The starting design was a 125-residue nanobody (VHH) directed at a bacterial acylphosphatase. It sat across a helix of the target and the neighbouring strands. All structures and binding outcomes here were computed, and none was measured in an experiment.

Target sequence: MKRVRLLISGKVQGVWYRQSTLNKAREVGVTGTVKNLDDGRVEAEIQGSEAQVQSMINWCHTGPEHARVDHIDVEDLHLAHNETSFLIMR

Starting nanobody: QVQLVESGGGSVQAGGSLRLSCAASGSISSFYIVGWFRQAPGKEREGVAALTTRRGKTYYADSVKGRFTVSLDNAKNTVYLQMNSLKPEDTALYYCAAAKMALYNPLSPKYYQYWGQGTQVTVSA

Modelled complex:
């Protein structure tokens, strides 16, 4: 099990990025959160197997149709206990 | 098809320095990350250092931190590994690797997509 924070830069707000991430997270089977940051980035926290987490990262580079993803920063996190779902925050 | 070619390996005495180069046949900036890996005889391949190409964030294995430096020269389309204060345990075949997406673990070889053939580094006591 692995948990990461992604900081996603580009044209990623106002393009359904958070909802699309939620949909993909449910398809892949990861838990975590996604939210917009005040600086225009999207932040996601993703927890799952190494393969599931990497699959999410790969998808995040594409995103929904109207997004343009310029860069993704990855930070290792401690696992969250008792996390059972993927949620849009804020 | 993108090719990665390492160079700069050789033999040195302990305490010496070497600089490895990784040249790409295409633009190195088309990758998100470039990493250096090494494999000693009888051991598994391990991550040494990595660098993200756009933001220049670096990652180092604990065993090399403070001694090795990874850097990028966009004009020469080349990533370097400066290896200082070399020890006999640094002896290995060193590989350059790259990926076109961010990786969950930059020092794990598992999802690196492109690999060089390796350059030998030998450090004698």
């Amino acid at each position: 099990m692995k948990r990461v924070r992604l900081l996603i830069s580009g044209k990623v707000q106002g393009v359904w990025y958070r909802q699309s991430t939620l949909n993909k997270a449910r398809e892949v089977g990861v838990t975590g959160t996604v939210k917009n940051l005040d600086d225009g980035r999207v932040e996601a926290e993703i927890q799952g197997s190494e393969a599931q987490v990497q699959s999410m990262i790969n998808w995040c580079h594409t995103g929904p149709e109207h997004a343009r993803v310029d860069h993704i920063d990855v930070e290792d996190l401690h696992l969250a206990h008792n996390e059972t779902s993927f949620l849009i925050m804020r | 098809q993108v090719q990665l070619v390492e160079s700069g390996g050789g033999s040195v005495q302990a305490g010496g320095s070497l600089r490895l180069s990784c040249a790409a046949s295409g633009s190195i900036s088309s990758f998100y990350i470039v990493g250096w890996f090494r494999q000693a005889p009888g051991k598994e391949r391990e991550g040494v250092a990595a660098l993200t190409t756009r933001r220049g964030k670096t990652y180092y294995a604990d065993s090399v931190k403070g001694r090795f430096t990874v850097s990028l020269d966009n004009a020469k389309n080349t990533v370097y590994l400066q290896m200082n204060s070399l020890k006999p345990e640094d002896t290995a075949l060193y590989y350059c690797a790259a990926a076109k997406m961010a990786l969950y673990n930059p020092l794990s070889p598992k999802y690196y997509q492109y690999w060089g053939q390796g350059t030998q580094v030998t450090v004698s006591a």

Numbering is sequential along each chain. In CDR3, M101 rested on the target's H61, A102 made backbone hydrogen bonds to its Q54 and H61, Y104 lay against its K2, E50 and Q54, and Y111 touched its Q54. In CDR2, R54 and R55 reached the target strand at D70 to D73, with R55 salt-bridged to D73. Y32 in CDR1 lay on the target's H61 and H71.

Round 1 introduced R to Q at position 54 and L to K at position 103, and predicted binding was far looser. Binder R54 had leaned on target H71 and hydrogen-bonded to the backbone of D70, while L103 only grazed the target. The variant had no reliable pose, so its contacts could not explain the result.

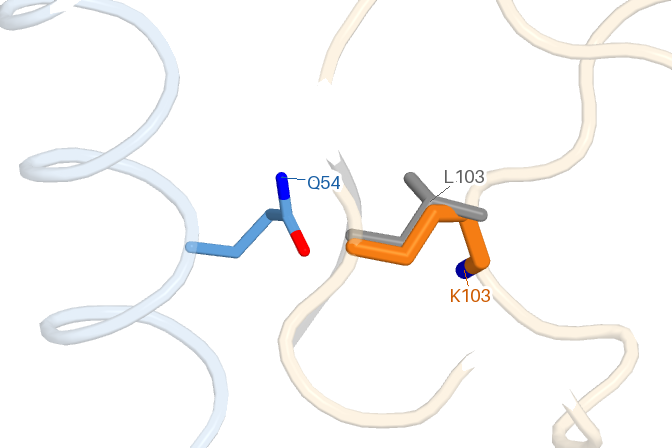
L to K at position 103 near target Q54, with the old side chain gray, the new one orange and target residues blue. Throughout, dashed lines are the polar contacts of just the one model drawn; only those that persist from model to model count as bonds in the text.

Once round 2 put in M to L at position 101 and P to R at position 106, predicted affinity was higher. L101 lay on target H61 as methionine had. Proline had made no lasting contact, but R106 formed a salt bridge with target D76 and a hydrogen bond to the backbone of V74, plausibly anchoring CDR3 to the strand. The pose shifted, bringing binder Y104 onto target V4 and V53 while R55 slipped off H71. This became the current lead.

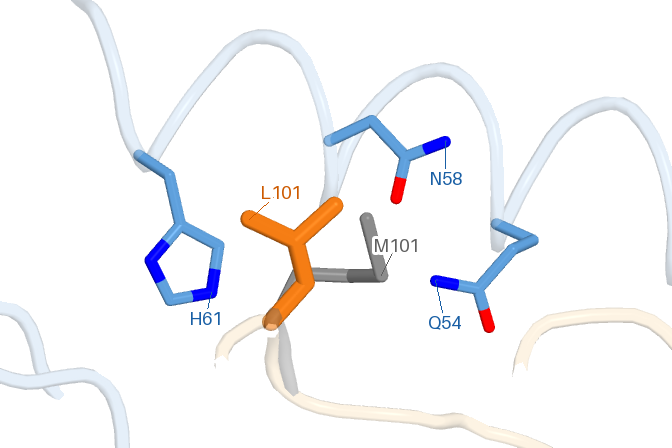
M to L at position 101, with target Q54, N58 and H61.

Under round 3's R to E at position 55 and A to S at position 102, modelled affinity moved upward. S102 kept alanine's backbone bonds and added hydrogen bonds to target H61 and the backbone of I72, as a small hydroxyl can in tight quarters. E55 hydrogen-bonded to target H71. It also lay near the like-charged D73, but binder K57 now paired with that residue, perhaps offsetting the repulsion. Both substitutions were carried forward.

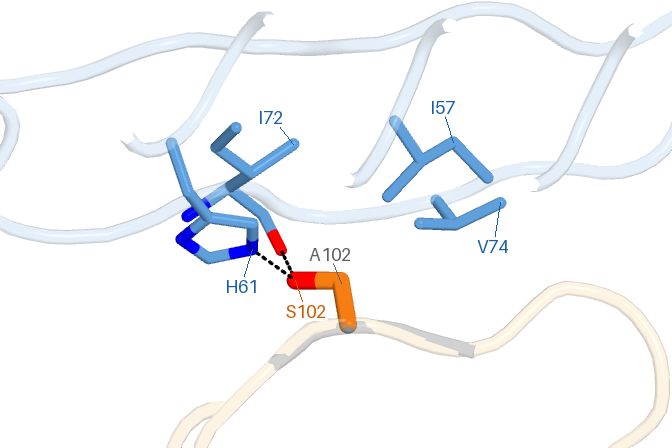
A to S at position 102, with target I57, H61, I72 and V74.

As a result of L to D at position 103 and Y to Q at position 104 in round 4, much predicted affinity was lost. No dependable pose emerged. Y104 had covered target K2, V4, E50 and V53, and a polar amide may have suited that partly greasy patch poorly, though the new charge at 103 could also have been responsible.

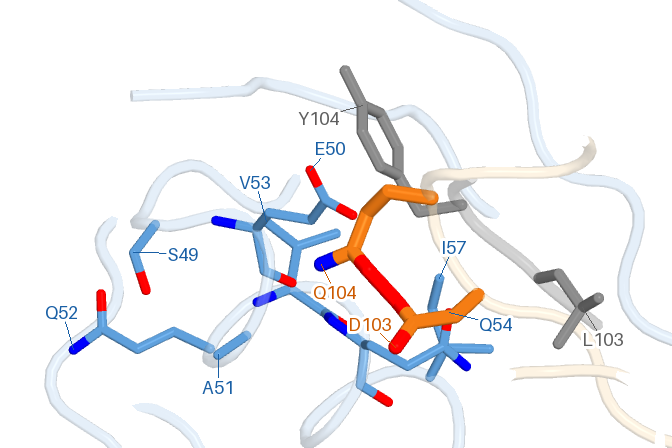
L to D at position 103 and Y to Q at position 104, laid onto the earlier pose near target E50, V53 and Q54.

In round 5, the computed consequence of R to P at position 54 and E to D at position 55 was a large loss in binding. P54 still touched target H71, but the shorter D55 let go of H71 and D73, and the salt bridge from binder K57 disappeared. Aspartate probably lacked the reach, and proline may have constrained the loop.

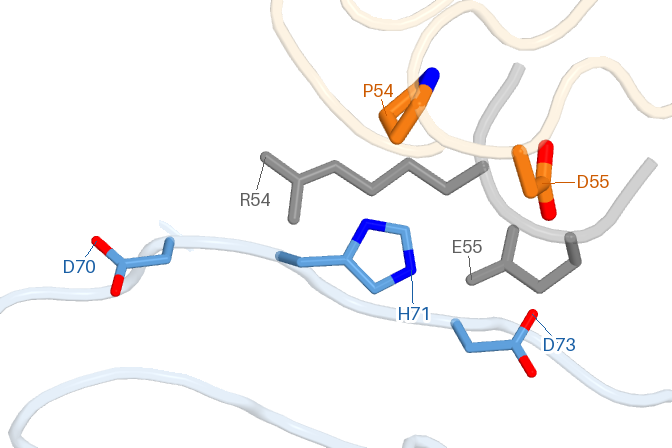
R to P at position 54 and E to D at position 55, with target D70, H71 and D73.

Round 6's variant, with Y to W at position 32, R to L at position 54 and Y to I at position 59, had far lower predicted affinity than the current lead. W32 gained a hydrogen bond to the backbone of target I72, L54 stayed on H71, and I59 gave up a faint contact with V74. Binder R106 lost its salt bridge to target D76, which may have mattered more.

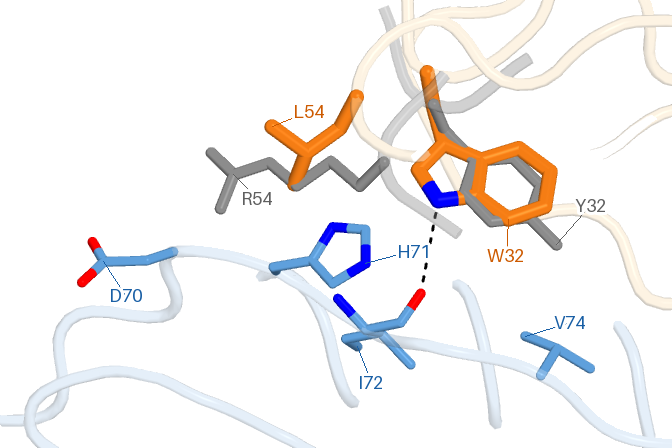
Y to W at position 32 and R to L at position 54, with target D70, H71, I72 and V74.

When round 7 introduced Y to H at position 104, N to K at position 105 and R to Y at position 106, modelled binding was much looser. Together these replaced the ring over target V4 and V53, a hydrogen-bond partner of E50 and the charge paired with D76. With no trustworthy pose, their effects could not be separated.

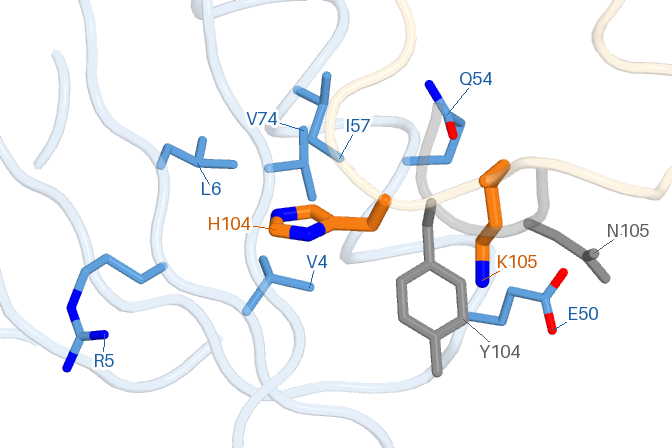
Y to H at position 104 and N to K at position 105, laid onto the earlier pose near target V4, E50 and Q54.

Once Y to R at position 104 and R to K at position 106 were in place in round 8, predicted affinity was far lower. The pose was again uncertain. Arginine would have brought positive charge beside target K2 and the valines, and lysine may not have reproduced R106's hold on both V74 and D76.

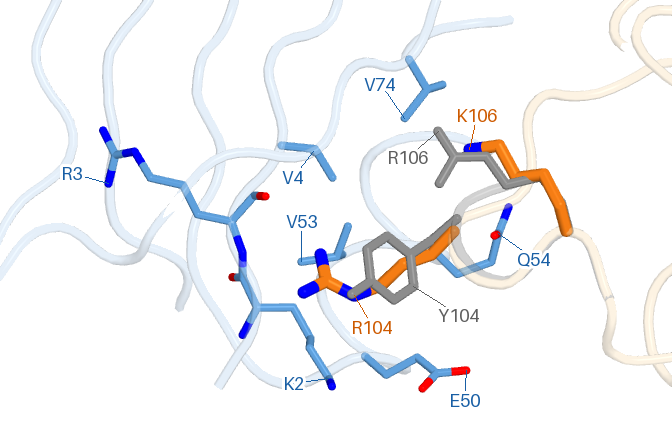
Y to R at position 104 and R to K at position 106, laid onto the earlier pose near target K2, V4, V53 and V74.

Under R to E at position 54 and L to V at position 101 in round 9, computed affinity moved sharply downward. V101 still met target H61, and E54 kept its place on H71 and even added a hydrogen bond. The contacts did not explain the drop, although another acid near target D70 and D73 may have been unfavorable.

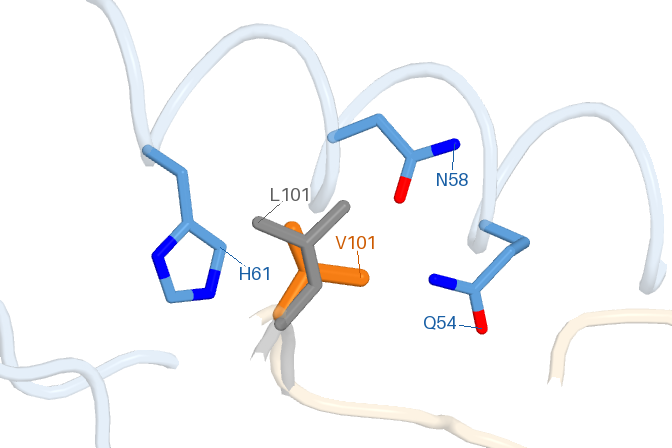
L to V at position 101, with target Q54, N58 and H61.

As a result of round 10's R to T at position 54, E to A at position 55 and R to Y at position 106, predicted affinity fell steeply. T54 left target H71, A55 only brushed it, and Y106 made neither of arginine's bonds. Binder Y104 also came off target V4 and V53. A few new contacts elsewhere apparently could not make up for a loosened grip along the strand.

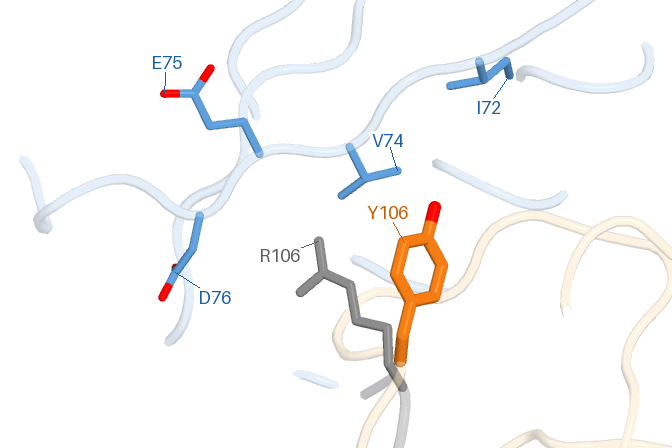
R to Y at position 106, with target I72, V74, E75 and D76.

In round 11, E to R at position 55, K to R at position 57 and R to K at position 106 brought a loss in modelled binding. R55 took over the salt bridge to target D73 from position 57, but approached the target's positively charged R41. K106 scarcely reached target V74 and missed D76, suggesting that charge alone was insufficient there.

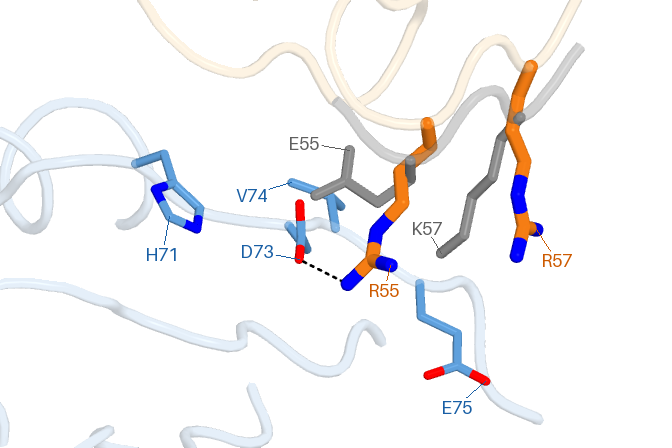
E to R at position 55 and K to R at position 57, with target H71, D73, V74 and E75.

Round 12's variant, with L to R at position 101, S to A at position 102 and N to D at position 105, was predicted to bind far more weakly than the current lead. R101 lay against target N58 and H61, but A102 lacked serine's extra hydrogen bonds. D105 traded a hydrogen bond with target E50 for a like-charge encounter, a likely further cost.

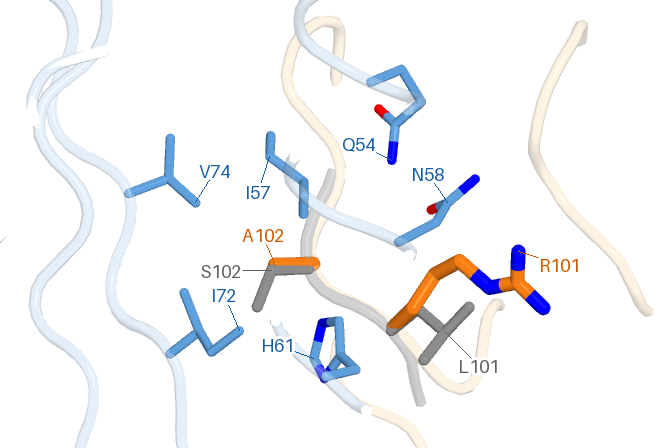
L to R at position 101 and S to A at position 102, with target N58, H61 and I72.

Round 13 introduced Y to R at position 59, L to P at position 103 and Y to H at position 104, and predicted binding was much looser. The complex could not be modelled convincingly. Binder Y59 and L103 had been peripheral, so the more polar ring at 104, or proline's effect on the loop, seemed likelier causes.

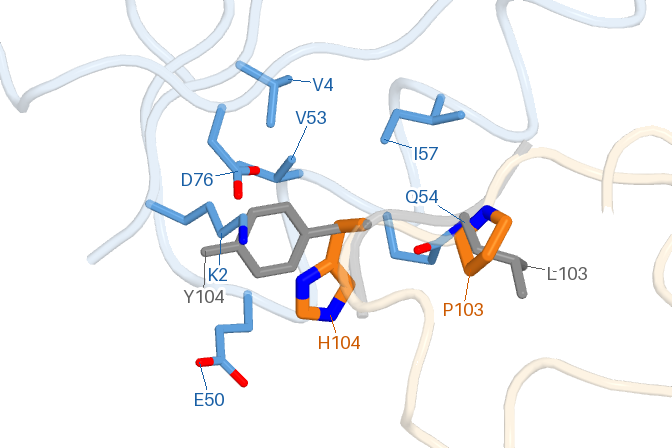
L to P at position 103 and Y to H at position 104, with target K2, V4, V53 and Q54.

Once round 14 put in Y to E at position 32, L to V at position 103 and Y to R at position 111, computed affinity was about unchanged. E32 settled against target H61 and hydrogen-bonded to H71 and the backbone of I72. V103 remained marginal, and R111 rested on target Q54 as tyrosine had. The added bonds brought no evident net benefit, and the current lead was kept.

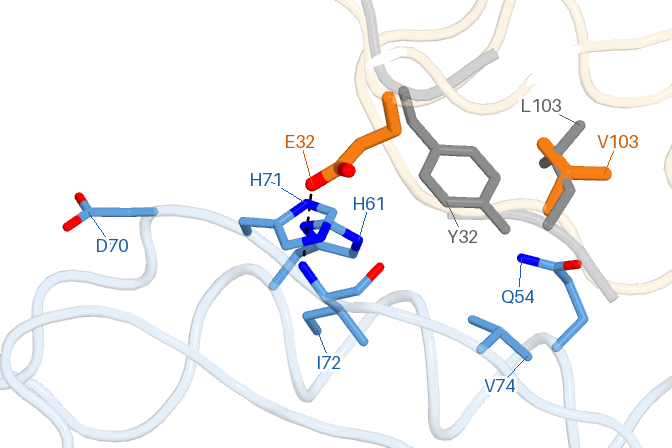
Y to E at position 32 and L to V at position 103, with target Q54, H61, H71 and I72.

Under E to V at position 55 and Y to M at position 111 in round 15, predicted affinity moved far downward. No credible pose was found. Valine's side chain could not make glutamate's hydrogen bond to target H71, but the change to the residue lying on target Q54 may also have contributed.

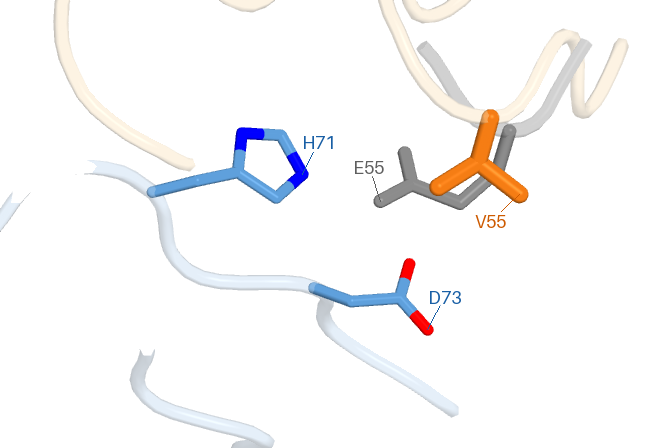
E to V at position 55, with target H71 and D73.

As a result of F to L at position 31, Y to I at position 104 and S to E at position 108 in round 16, predicted affinity was gained. Positions 31 and 108 had no persistent target contact before or after. I104 nestled against target K2, V4, V53 and Q54, keeping the backbone bond to Q54 but leaving E50, which now hydrogen-bonded to binder Y111. The patch therefore seemed to need hydrophobic bulk rather than a ring, though the substitution was never tested alone. All three were kept.

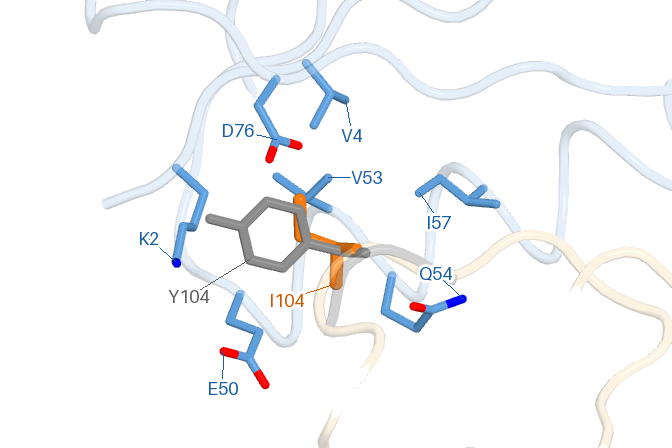
Y to I at position 104, with target K2, V4, E50, V53 and Q54.

This design, combining rounds 2, 3 and 16, was the best overall. It had a confidently modelled interface and was predicted to bind far better than the start.

Final nanobody: QVQLVESGGGSVQAGGSLRLSCAASGSISSLYIVGWFRQAPGKEREGVAALTTREGKTYYADSVKGRFTVSLDNAKNTVYLQMNSLKPEDTALYYCAAAKLSLINRLEPKYYQYWGQGTQVTVSA

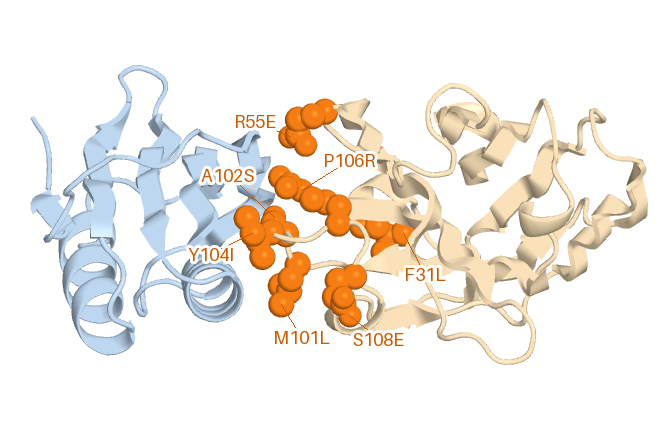
The final complex, with the target pale blue, the binder pale orange and side chains that differ from the start as orange spheres.

Since substitutions always came in groups, preferences at single positions remained inferences. The predictions favored a CDR3 spanning helix and strand: leucine at 101 on target H61, a small hydroxyl at 102 bonding to H61 and I72, a hydrophobic side chain at 104 over V4 and V53, a neutral hydrogen-bond donor at 105 for E50, and arginine at 106 for V74 and D76. In CDR2, they favored R54 and E55 on target H71, with K57 answering D73. They argued against polar or charged replacements at 104, an acid at 105, short side chains at 55, and replacing either R54 or R106, even with lysine at 106.